Scientist: The target is a 3'-5' exonuclease domain-containing protein from Lolium: MVNLARTLDFPRSEVYYDVMEKMNFKVVGLDCEFSDPRKGNQRAAVLQLSVAQHTLVFHIVHVDEVPQLLIDFLADKNIRFYDTAIHNDVNMLHTYGIIIPSAINLQQILQNPIPNKQTPSLYDLVNHYIGTSLEKKKMFSYKKNKPPKTVNELEEEALIFGWGDFPLSHKQLQYAALDARLGFELGRRHF

The starting minibinder is: MEFEVERLPDGRLILRAAPYTLRSPEATVFIRPEVDVSDEGYNFIYRFEIRDRDGDVYLVALMRYLGPADLSLSDEEIVARAQELLR

Predicted starting complex, target first:
């Protein structure tokens, strides 16, 4: 009942307000997905923010204006945002008027667990520090001059190039939410 | 919560609750609550498809991870587990 009464304002306040209330821990997992670089200037297409068991997935490329509440949330210096290679995300978000002063690169604060790899992936860090056996499930290999033929191949191609397209599939939502959740879990454990 | 079950081509299950629409002077919001069940677990999803005053449509999703899944269970057992996890 209470959630239904709040839903009329959801796009402007409730989703961001719920995320902000979770910020009593002041740790957020952050991730982005990017538009197809073959179709013009690449932009951040999807912005993901994760606190505890909740992940906001925002299709930012399709809005005329980013909500001021979201801009203010991201600009709060008391909130720590965690991701791998987070400077790329921050740079790409600048074109939306977003500034994230407390963006923390997990690769810089965690020891690299992989002896012969110069830069650990998010999954390398999670598997070592949390004890999972996760693999990135983006298994589609880009094949020279061979278009996708099946529904599954089209879905896998969308995990690479389809982030600017509305609507996002279930697979795209799961893919986008996972990395932000993992950033939150790693960030939470080093707080 | 009651669900209609849809099995996706890749073997995942989508448990769809009754959708609804909320209207305001600023936007129409179509809300589709669902649980996605896969080898990654149970994820509760609110999909908000928003049509603003200018007619632009965009997606906001709020996802909540509920825990690991056992896909060997029957559809009925999976639904019952999802309902338990949402309580």
């Amino acid at each position: 009942m209470v959630n239904l009464a709040r839903t009329l304002d959801f796009p402007r306040s409730e989703v961001y307000y719920d995320v902000m209330e979770k910020m009593n821990f002041k740790v957020v997992g952050l991730d982005c997905e990017f538009s197809d670089p073959r179709k013009g200037n690449q932009r951040a297409a999807v912005l993901q923010l994760s606190v505890a068991q909740h992940t906001l997935v925002f299709h930012i490329v399709h809005v005329d204006e980013v909500p001021q509440l979201l801009i203010d949330f991201l600009a709060d210096k008391n909130i720590r945002f965690y991701d791998t290679a987070i400077h790329n995300d921050v740079n790409m978000l600048h074109t939306y008027g977003i500034i994230i002063p407390s963006a923390i690169n997990l690769q810089q604060i965690l020891q690299n667990p992989i002896p012969n790899k110069q830069t650990p992936s998010l999954y390398d860090l999670v598997n070592h520090y949390i004890g999972t056996s996760l693999e990135k499930k983006k298994m589609f290999s880009y094949k020279k001059n061979k278009p996708p033929k099946t529904v599954n191949e089209l879905e896998e191609e969308a995990l690479i190039f389809g982030w600017g397209d509305f609507p996002l599939s279930h697979k795209q939502l799961q893919y986008a939410a996972l990395d932000a959740r993992l950033g939150f879990e790693l960030g939470r454990r080093h707080f | 919560m009651e669900f209609e079950v849809e099995r996706l081509p890749d073997g995942r299950l989508i448990l769809r609750a009754a959708p609804y629409t909320l209207r305001s002077p600023e936007a129409t919001v179509f809300i589709r609550p669902e649980v996605d069940v896969s080898d990654e677990g149970y994820n509760f999803i609110y999909r908000f498809e928003i049509r603003d005053r200018d007619g632009d449509v965009y997606l906001v999703a709020l996802m909540r991870y509920l825990g690991p899944a056992d896909l060997s269970l029957s559809d009925e057992e999976i639904v019952a587990r999802a309902q338990e996890l949402l309580r």

Every structure and binding outcome here is predicted, with nothing measured.

Take Asp39→Tyr + Ile50→Asp in the binder. Loop residue Asp39 forms a salt bridge with target Lys137, while Ile50, on strand 5, has no steady contact. Is this variant a gain or a loss?

Colleague: A predicted loss, with no reliable bound arrangement. Removing the salt bridge or putting a charge at a hydrophobic strand position could be responsible. The starting design remains the current lead.

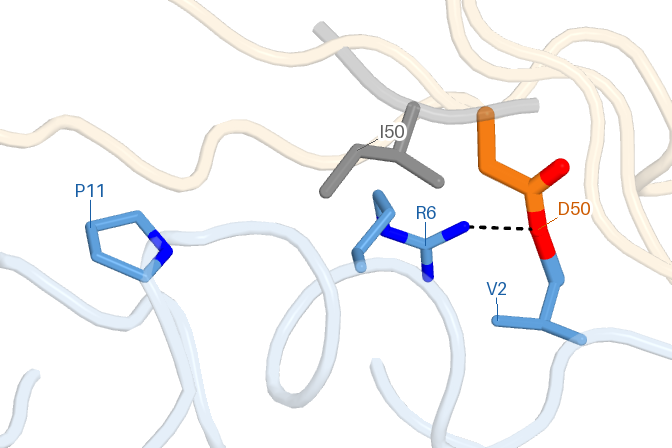
Ile50→Asp with target Val2, Arg6 and Pro11, showing the old side chain in gray, the new in orange and target residues in blue. In every panel, a dashed line is a polar contact in that particular model; only those that persist from model to model count as bonds in the text.

Scientist: Binder Tyr58, on strand 6, rests against target Phe58 and Val63. Would Tyr58→Val be worth keeping?

Colleague: No, predicted binding declines, and the binder cannot be placed with confidence. Valine is probably too short to cover that hydrophobic patch.

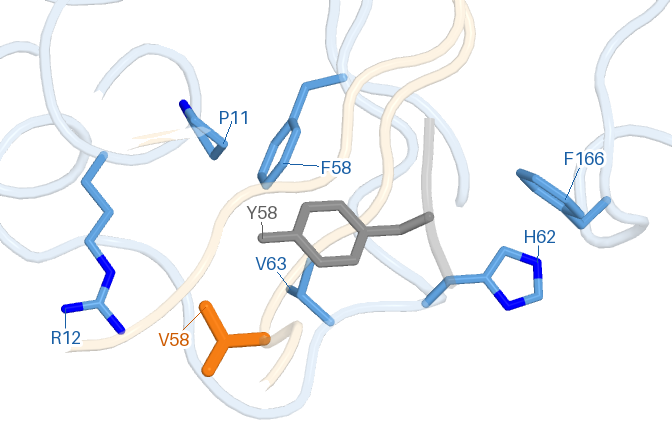
Tyr58→Val, overlaid on the earlier pose, with target residues including Phe58, His62 and Val63.

Scientist: Binder Tyr46, on strand 5, makes no consistent target contact. Does Tyr46→Asn leave affinity intact?

Colleague: Predicted affinity actually rises sharply, and this becomes the current lead. Asn46 has no consistent partner either, so its contacts don't explain the gain.

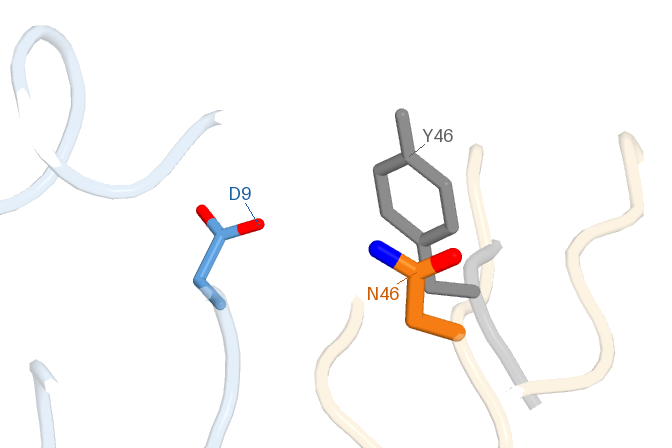
Tyr46→Asn with target Asp9.

Scientist: Glu26, in a binder loop, lies against target Val2. Is Glu26→Lys an improvement?

Colleague: No, a predicted regression. Lys26 has no stable contact and the binder shifts, its Arg64 meeting target Gln53 while its Ile50 leaves target Thr7. The reversed charge may favor a poorer placement.

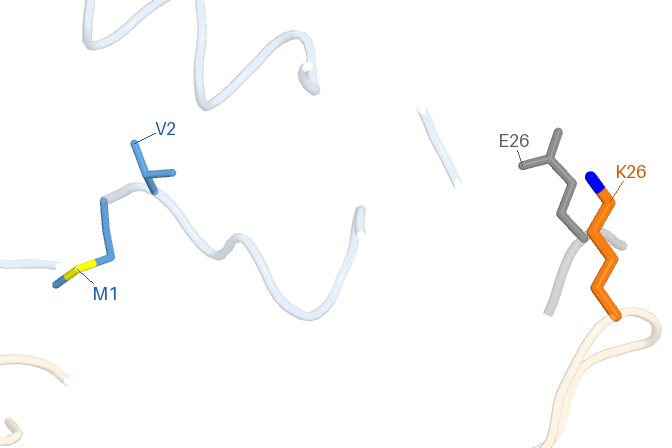
Glu26→Lys with target Met1 and Val2.

Scientist: Binder Asp36, on strand 4, touches His170 in a target helix. Does Asp36→Trp weaken or strengthen the grip?

Colleague: It greatly weakens the modelled grip. Trp36 hydrogen-bonds to target His170 and presses against it and Leu173, but binder Leu22, Ile45 and Ile50 lose target Phe10, Leu173 and Thr7, respectively. The bulky ring may make its contacts at the expense of the wider fit.

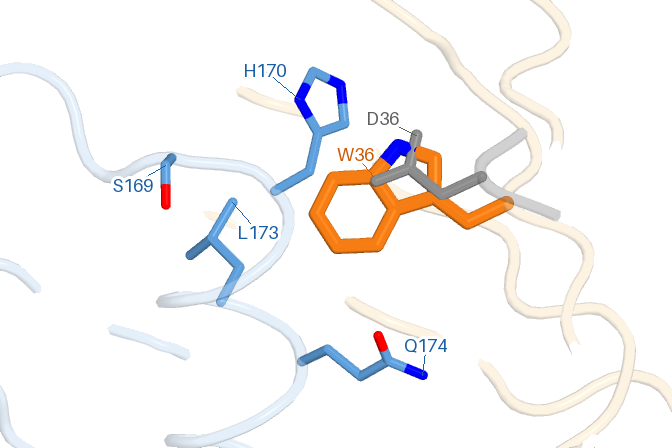
Asp36→Trp with target Ser169, His170, Leu173 and Gln174.

Scientist: Binder Glu26 touches target Val2. Met63, on strand 6, has a backbone hydrogen bond to target Thr55 and nestles against Val57, Leu173 and Ala177. With Glu26→Asp + Met63→Ile, would binding get stronger?

Colleague: No, it is expected to stay about the same, so the current lead stands. The binder shifts, Asp26 loses target Val2, and Ile63 keeps the backbone bond and target Leu173. Isoleucine seems tolerated, and losing Val2 alone probably doesn't explain the lysine result.

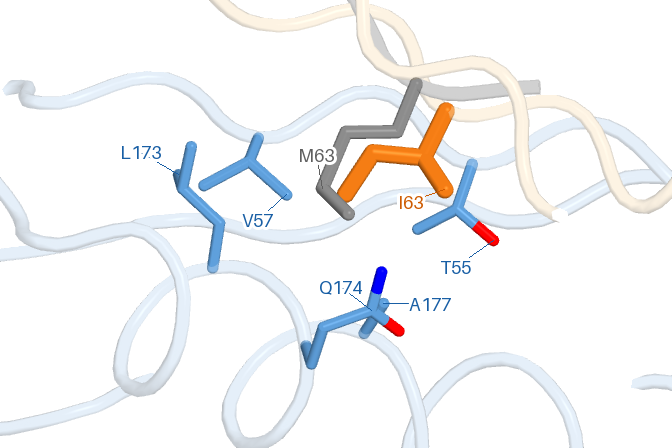
Met63→Ile with target residues including Thr55, Val57, Leu173 and Ala177.

Scientist: Binder Ile14, on strand 2, leans on target His170. Is Ile14→Met a gain or a loss?

Colleague: A wash in the predictions, and it isn't kept. Met14 touches the same histidine, whose hydrogen bond passes from binder Glu34 to Asp36. Either hydrophobic side chain apparently serves.

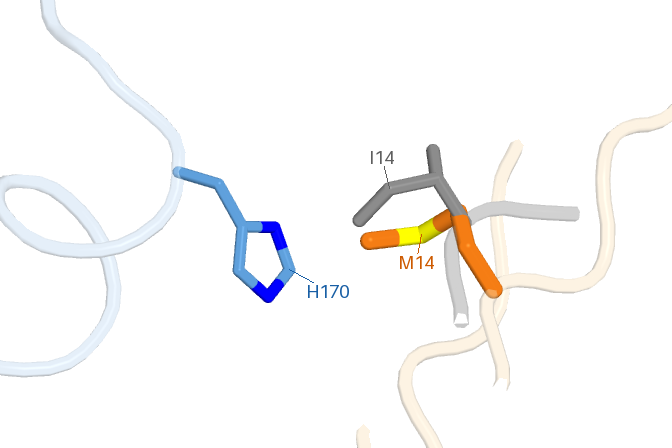
Ile14→Met with target His170.

Scientist: Binder Arg16, on strand 2, grazes target His170, and Leu62, on strand 6, brushes target Thr55 and Leu56. Would Arg16→Tyr + Leu62→Ile be worth adopting?

Colleague: No, computed binding declines. Tyr16 lies against target His170 and hydrogen-bonds to it, Ile62 skims target His54 and Thr55, and binder Ile45 loses target Leu173. Either the added ring or the altered branching might disturb the fit.

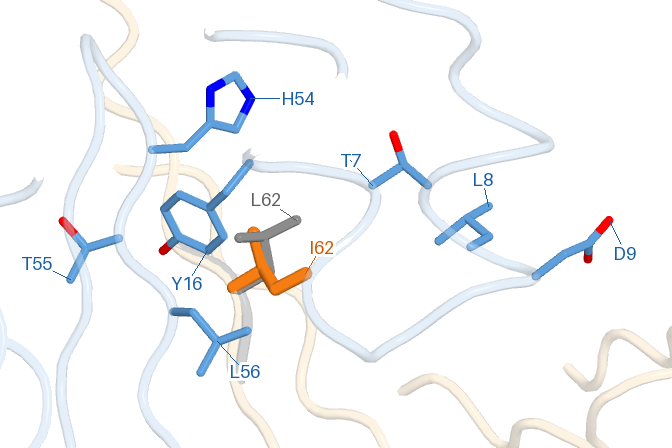
Leu62→Ile with target residues including His54, Thr55 and Leu56.

Scientist: Binder Glu34, on strand 4, touches and hydrogen-bonds to target His170. Asp56, on strand 6, sits near another negative charge, target Asp64. Does Glu34→Ser + Asp56→Arg leave affinity unchanged?

Colleague: No, predicted affinity increases, and both substitutions enter the current lead. Ser34 hardly reaches His170, Arg56 forms a salt bridge with target Glu65, and binder Asp36 picks up target Gln174. Replacing repulsion with attraction at this acidic loop is a plausible reason, though neither substitution is tested alone.

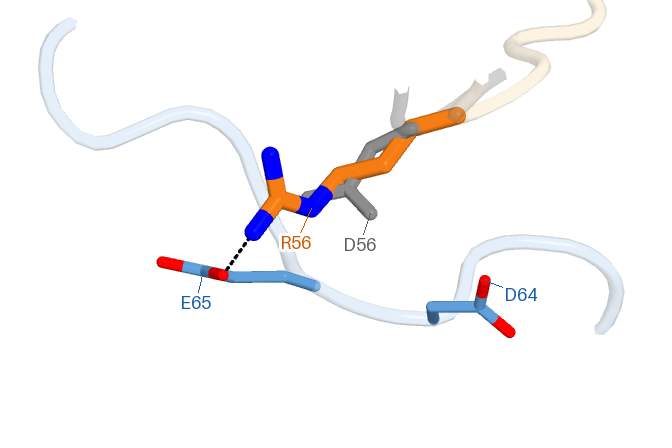
Asp56→Arg with target Asp64 and Glu65.

Scientist: In the current lead, Phe48 on strand 5 has no persistent target contact. Does Phe48→Leu improve binding?

Colleague: Yes, it is a predicted improvement and is carried forward. Leu48 only brushes target Thr7, but binder Ser38 gains a hydrogen bond to target Gln174, and binder Ile45 regains target Leu173. The smaller side chain may let the sheet settle better.

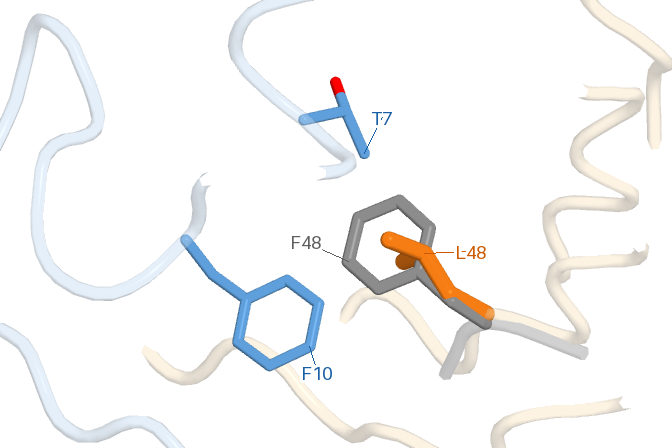
Phe48→Leu with target Thr7 and Phe10.

Scientist: Binder Glu49, also on strand 5, just reaches target Phe166. Does Glu49→Met loosen or tighten the grip?

Colleague: Neither, the modelled grip is essentially unchanged, so Glu49 stays. Binder Asp36 gains packing and a hydrogen bond with target His170, but Met49 still only grazes Phe166, probably too lightly for its hydrophobicity to matter.

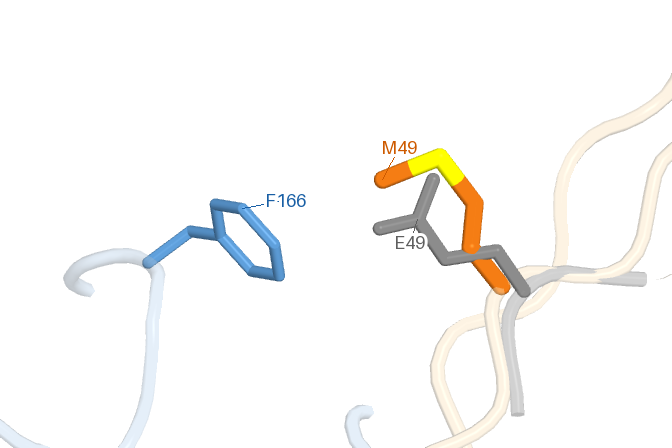
Glu49→Met with target Phe166.

Scientist: Binder Arg56 lies against target Glu65 in a salt bridge. Met63 bonds to the backbone of target Thr55 and contacts Leu173 and Ala177. Would Arg56→Gln + Met63→Val strengthen binding?

Colleague: No, predicted binding stays about level, and the pair isn't kept. Gln56 rests against target Asp64, while Val63 retains the backbone bond and Ala177. Binder Ser34 and Arg47 gain hydrogen bonds to target His170, perhaps offsetting the lost salt bridge. Avoiding a negative charge at position 56 may also be enough.

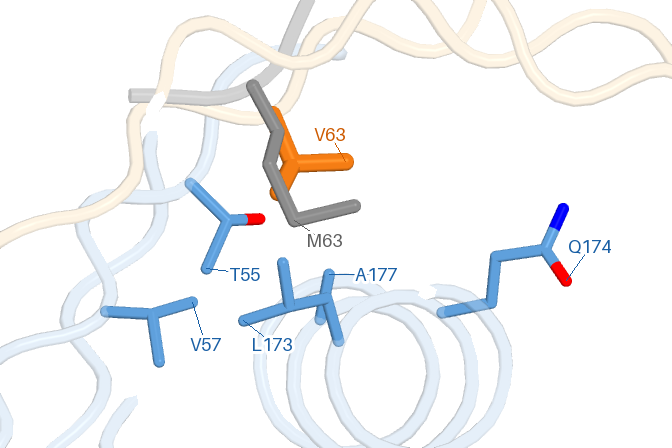
Met63→Val with target residues including Thr55, Leu173 and Ala177.

Scientist: Binder Arg16 still grazes target His170, and Met63 still meets target Thr55, Leu173 and Ala177. Is Arg16→Leu + Met63→Asn a gain or a loss?

Colleague: A large predicted loss. The binder shifts and Leu16 finds no steady partner. Asn63 keeps the same contacts as valine, so its polar amide may be unsuited to this hydrophobic surface. However, both variants that replace Arg16 fare worse, so that substitution could also be responsible.

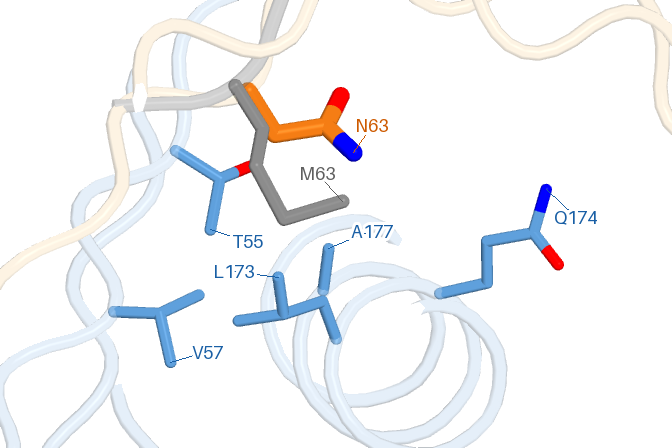
Met63→Asn with target residues including Thr55, Val57 and Ala177.

Scientist: Binder Arg12, on strand 2, lightly touches target Glu155, His170, Lys171 and Gln174, and Met63 has the same partners as before. Would Arg12→Pro + Met63→Val be worth keeping?

Colleague: Yes, predicted binding improves, making this the current lead. Pro12 sits against target His170, and Val63 holds target Thr55 and Ala177. Binder Asp10 gains a backbone hydrogen bond with target Lys171, while binder Asp36 touches and hydrogen-bonds to His170. Since Val63 also appears in a neutral pair, proline may be helping by shaping the nearby loop, but no variant isolates it.

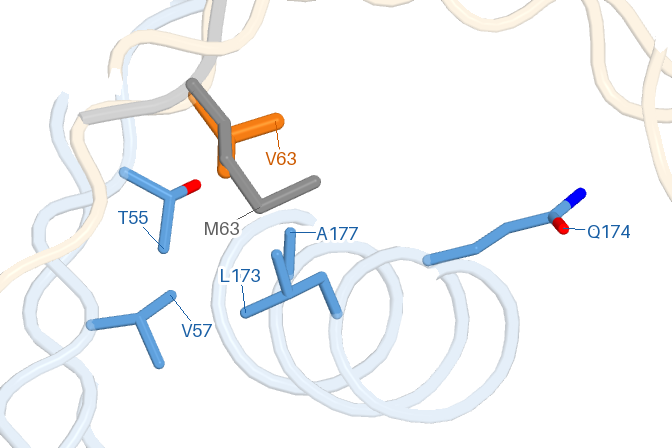
Met63→Val with target residues including Thr55, Gln174 and Ala177.

Scientist: Binder Asp10, in that loop, contacts target Asn152 as well as Lys171. Tyr65, on strand 6, pairs its backbone with target Gln53 and lies against Arg181. Does Asp10→Leu + Tyr65→Trp leave affinity intact?

Colleague: No, predicted affinity drops steeply, and no dependable bound structure emerges. Leucine may suit the polar surroundings poorly, or tryptophan may crowd the strand's end, but there are no reliable contacts to judge from.

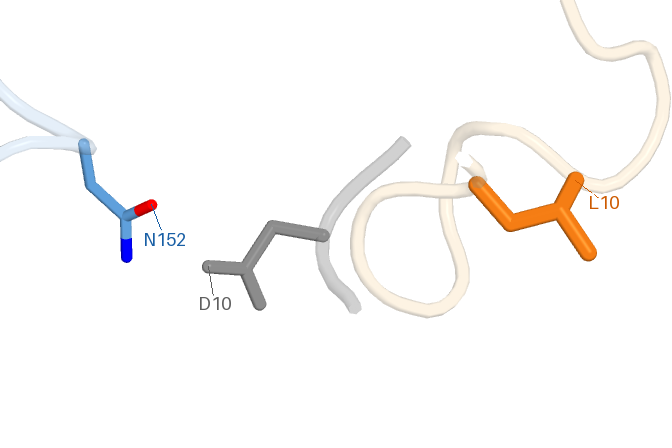
Asp10→Leu, overlaid on the earlier pose, with target Asn152.

Scientist: Which design ranks highest overall?

Colleague: The one carrying Arg12→Pro + Glu34→Ser + Tyr46→Asn + Phe48→Leu + Asp56→Arg + Met63→Val. It has a confidently modelled interface and is predicted to bind far better than the start: MEFEVERLPDGPLILRAAPYTLRSPEATVFIRPSVDVSDEGYNFINRLEIRDRDGRVYLVALVRYLGPADLSLSDEEIVARAQELLR

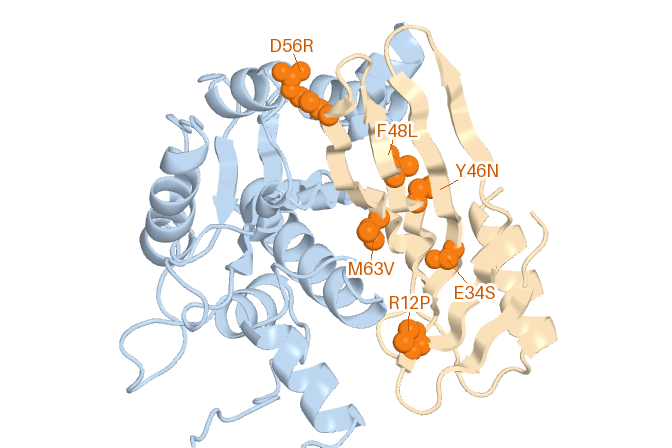
The final complex, with the target in pale blue, the binder in pale orange and side chains that differ from the start as orange spheres.

Scientist: What does this target want from a binder?

Colleague: The predictions favor a strand that extends the target's sheet, with binder Leu59, Ala61, Val63 and Tyr65 making backbone hydrogen bonds to target His59, Val57, Thr55 and Gln53, respectively. Along it, they favor tyrosine over valine at 58 to cover target Phe58 and Val63, a hydrophobic side chain at 63 facing the target helix, and arginine or glutamine at 56 beside the acidic loop.

That helix provides a second surface. Binder Pro12, Ile14 and Asp36 meet its His170, hydrophobic Ile45 meets its Leu173, and polar Ser38 and Glu40 hydrogen-bond to its Gln174. The predictions also prefer asparagine at binder position 46 and leucine at 48 to the original aromatics, despite little direct contact.

They disfavor tryptophan at 36 and lysine at 26. Less certainly, because the substitutions come in pairs, they disfavor aspartate at 50 or 56, a polar side chain at 63, and replacing binder Asp10, Arg16, Asp39, Leu62 or Tyr65.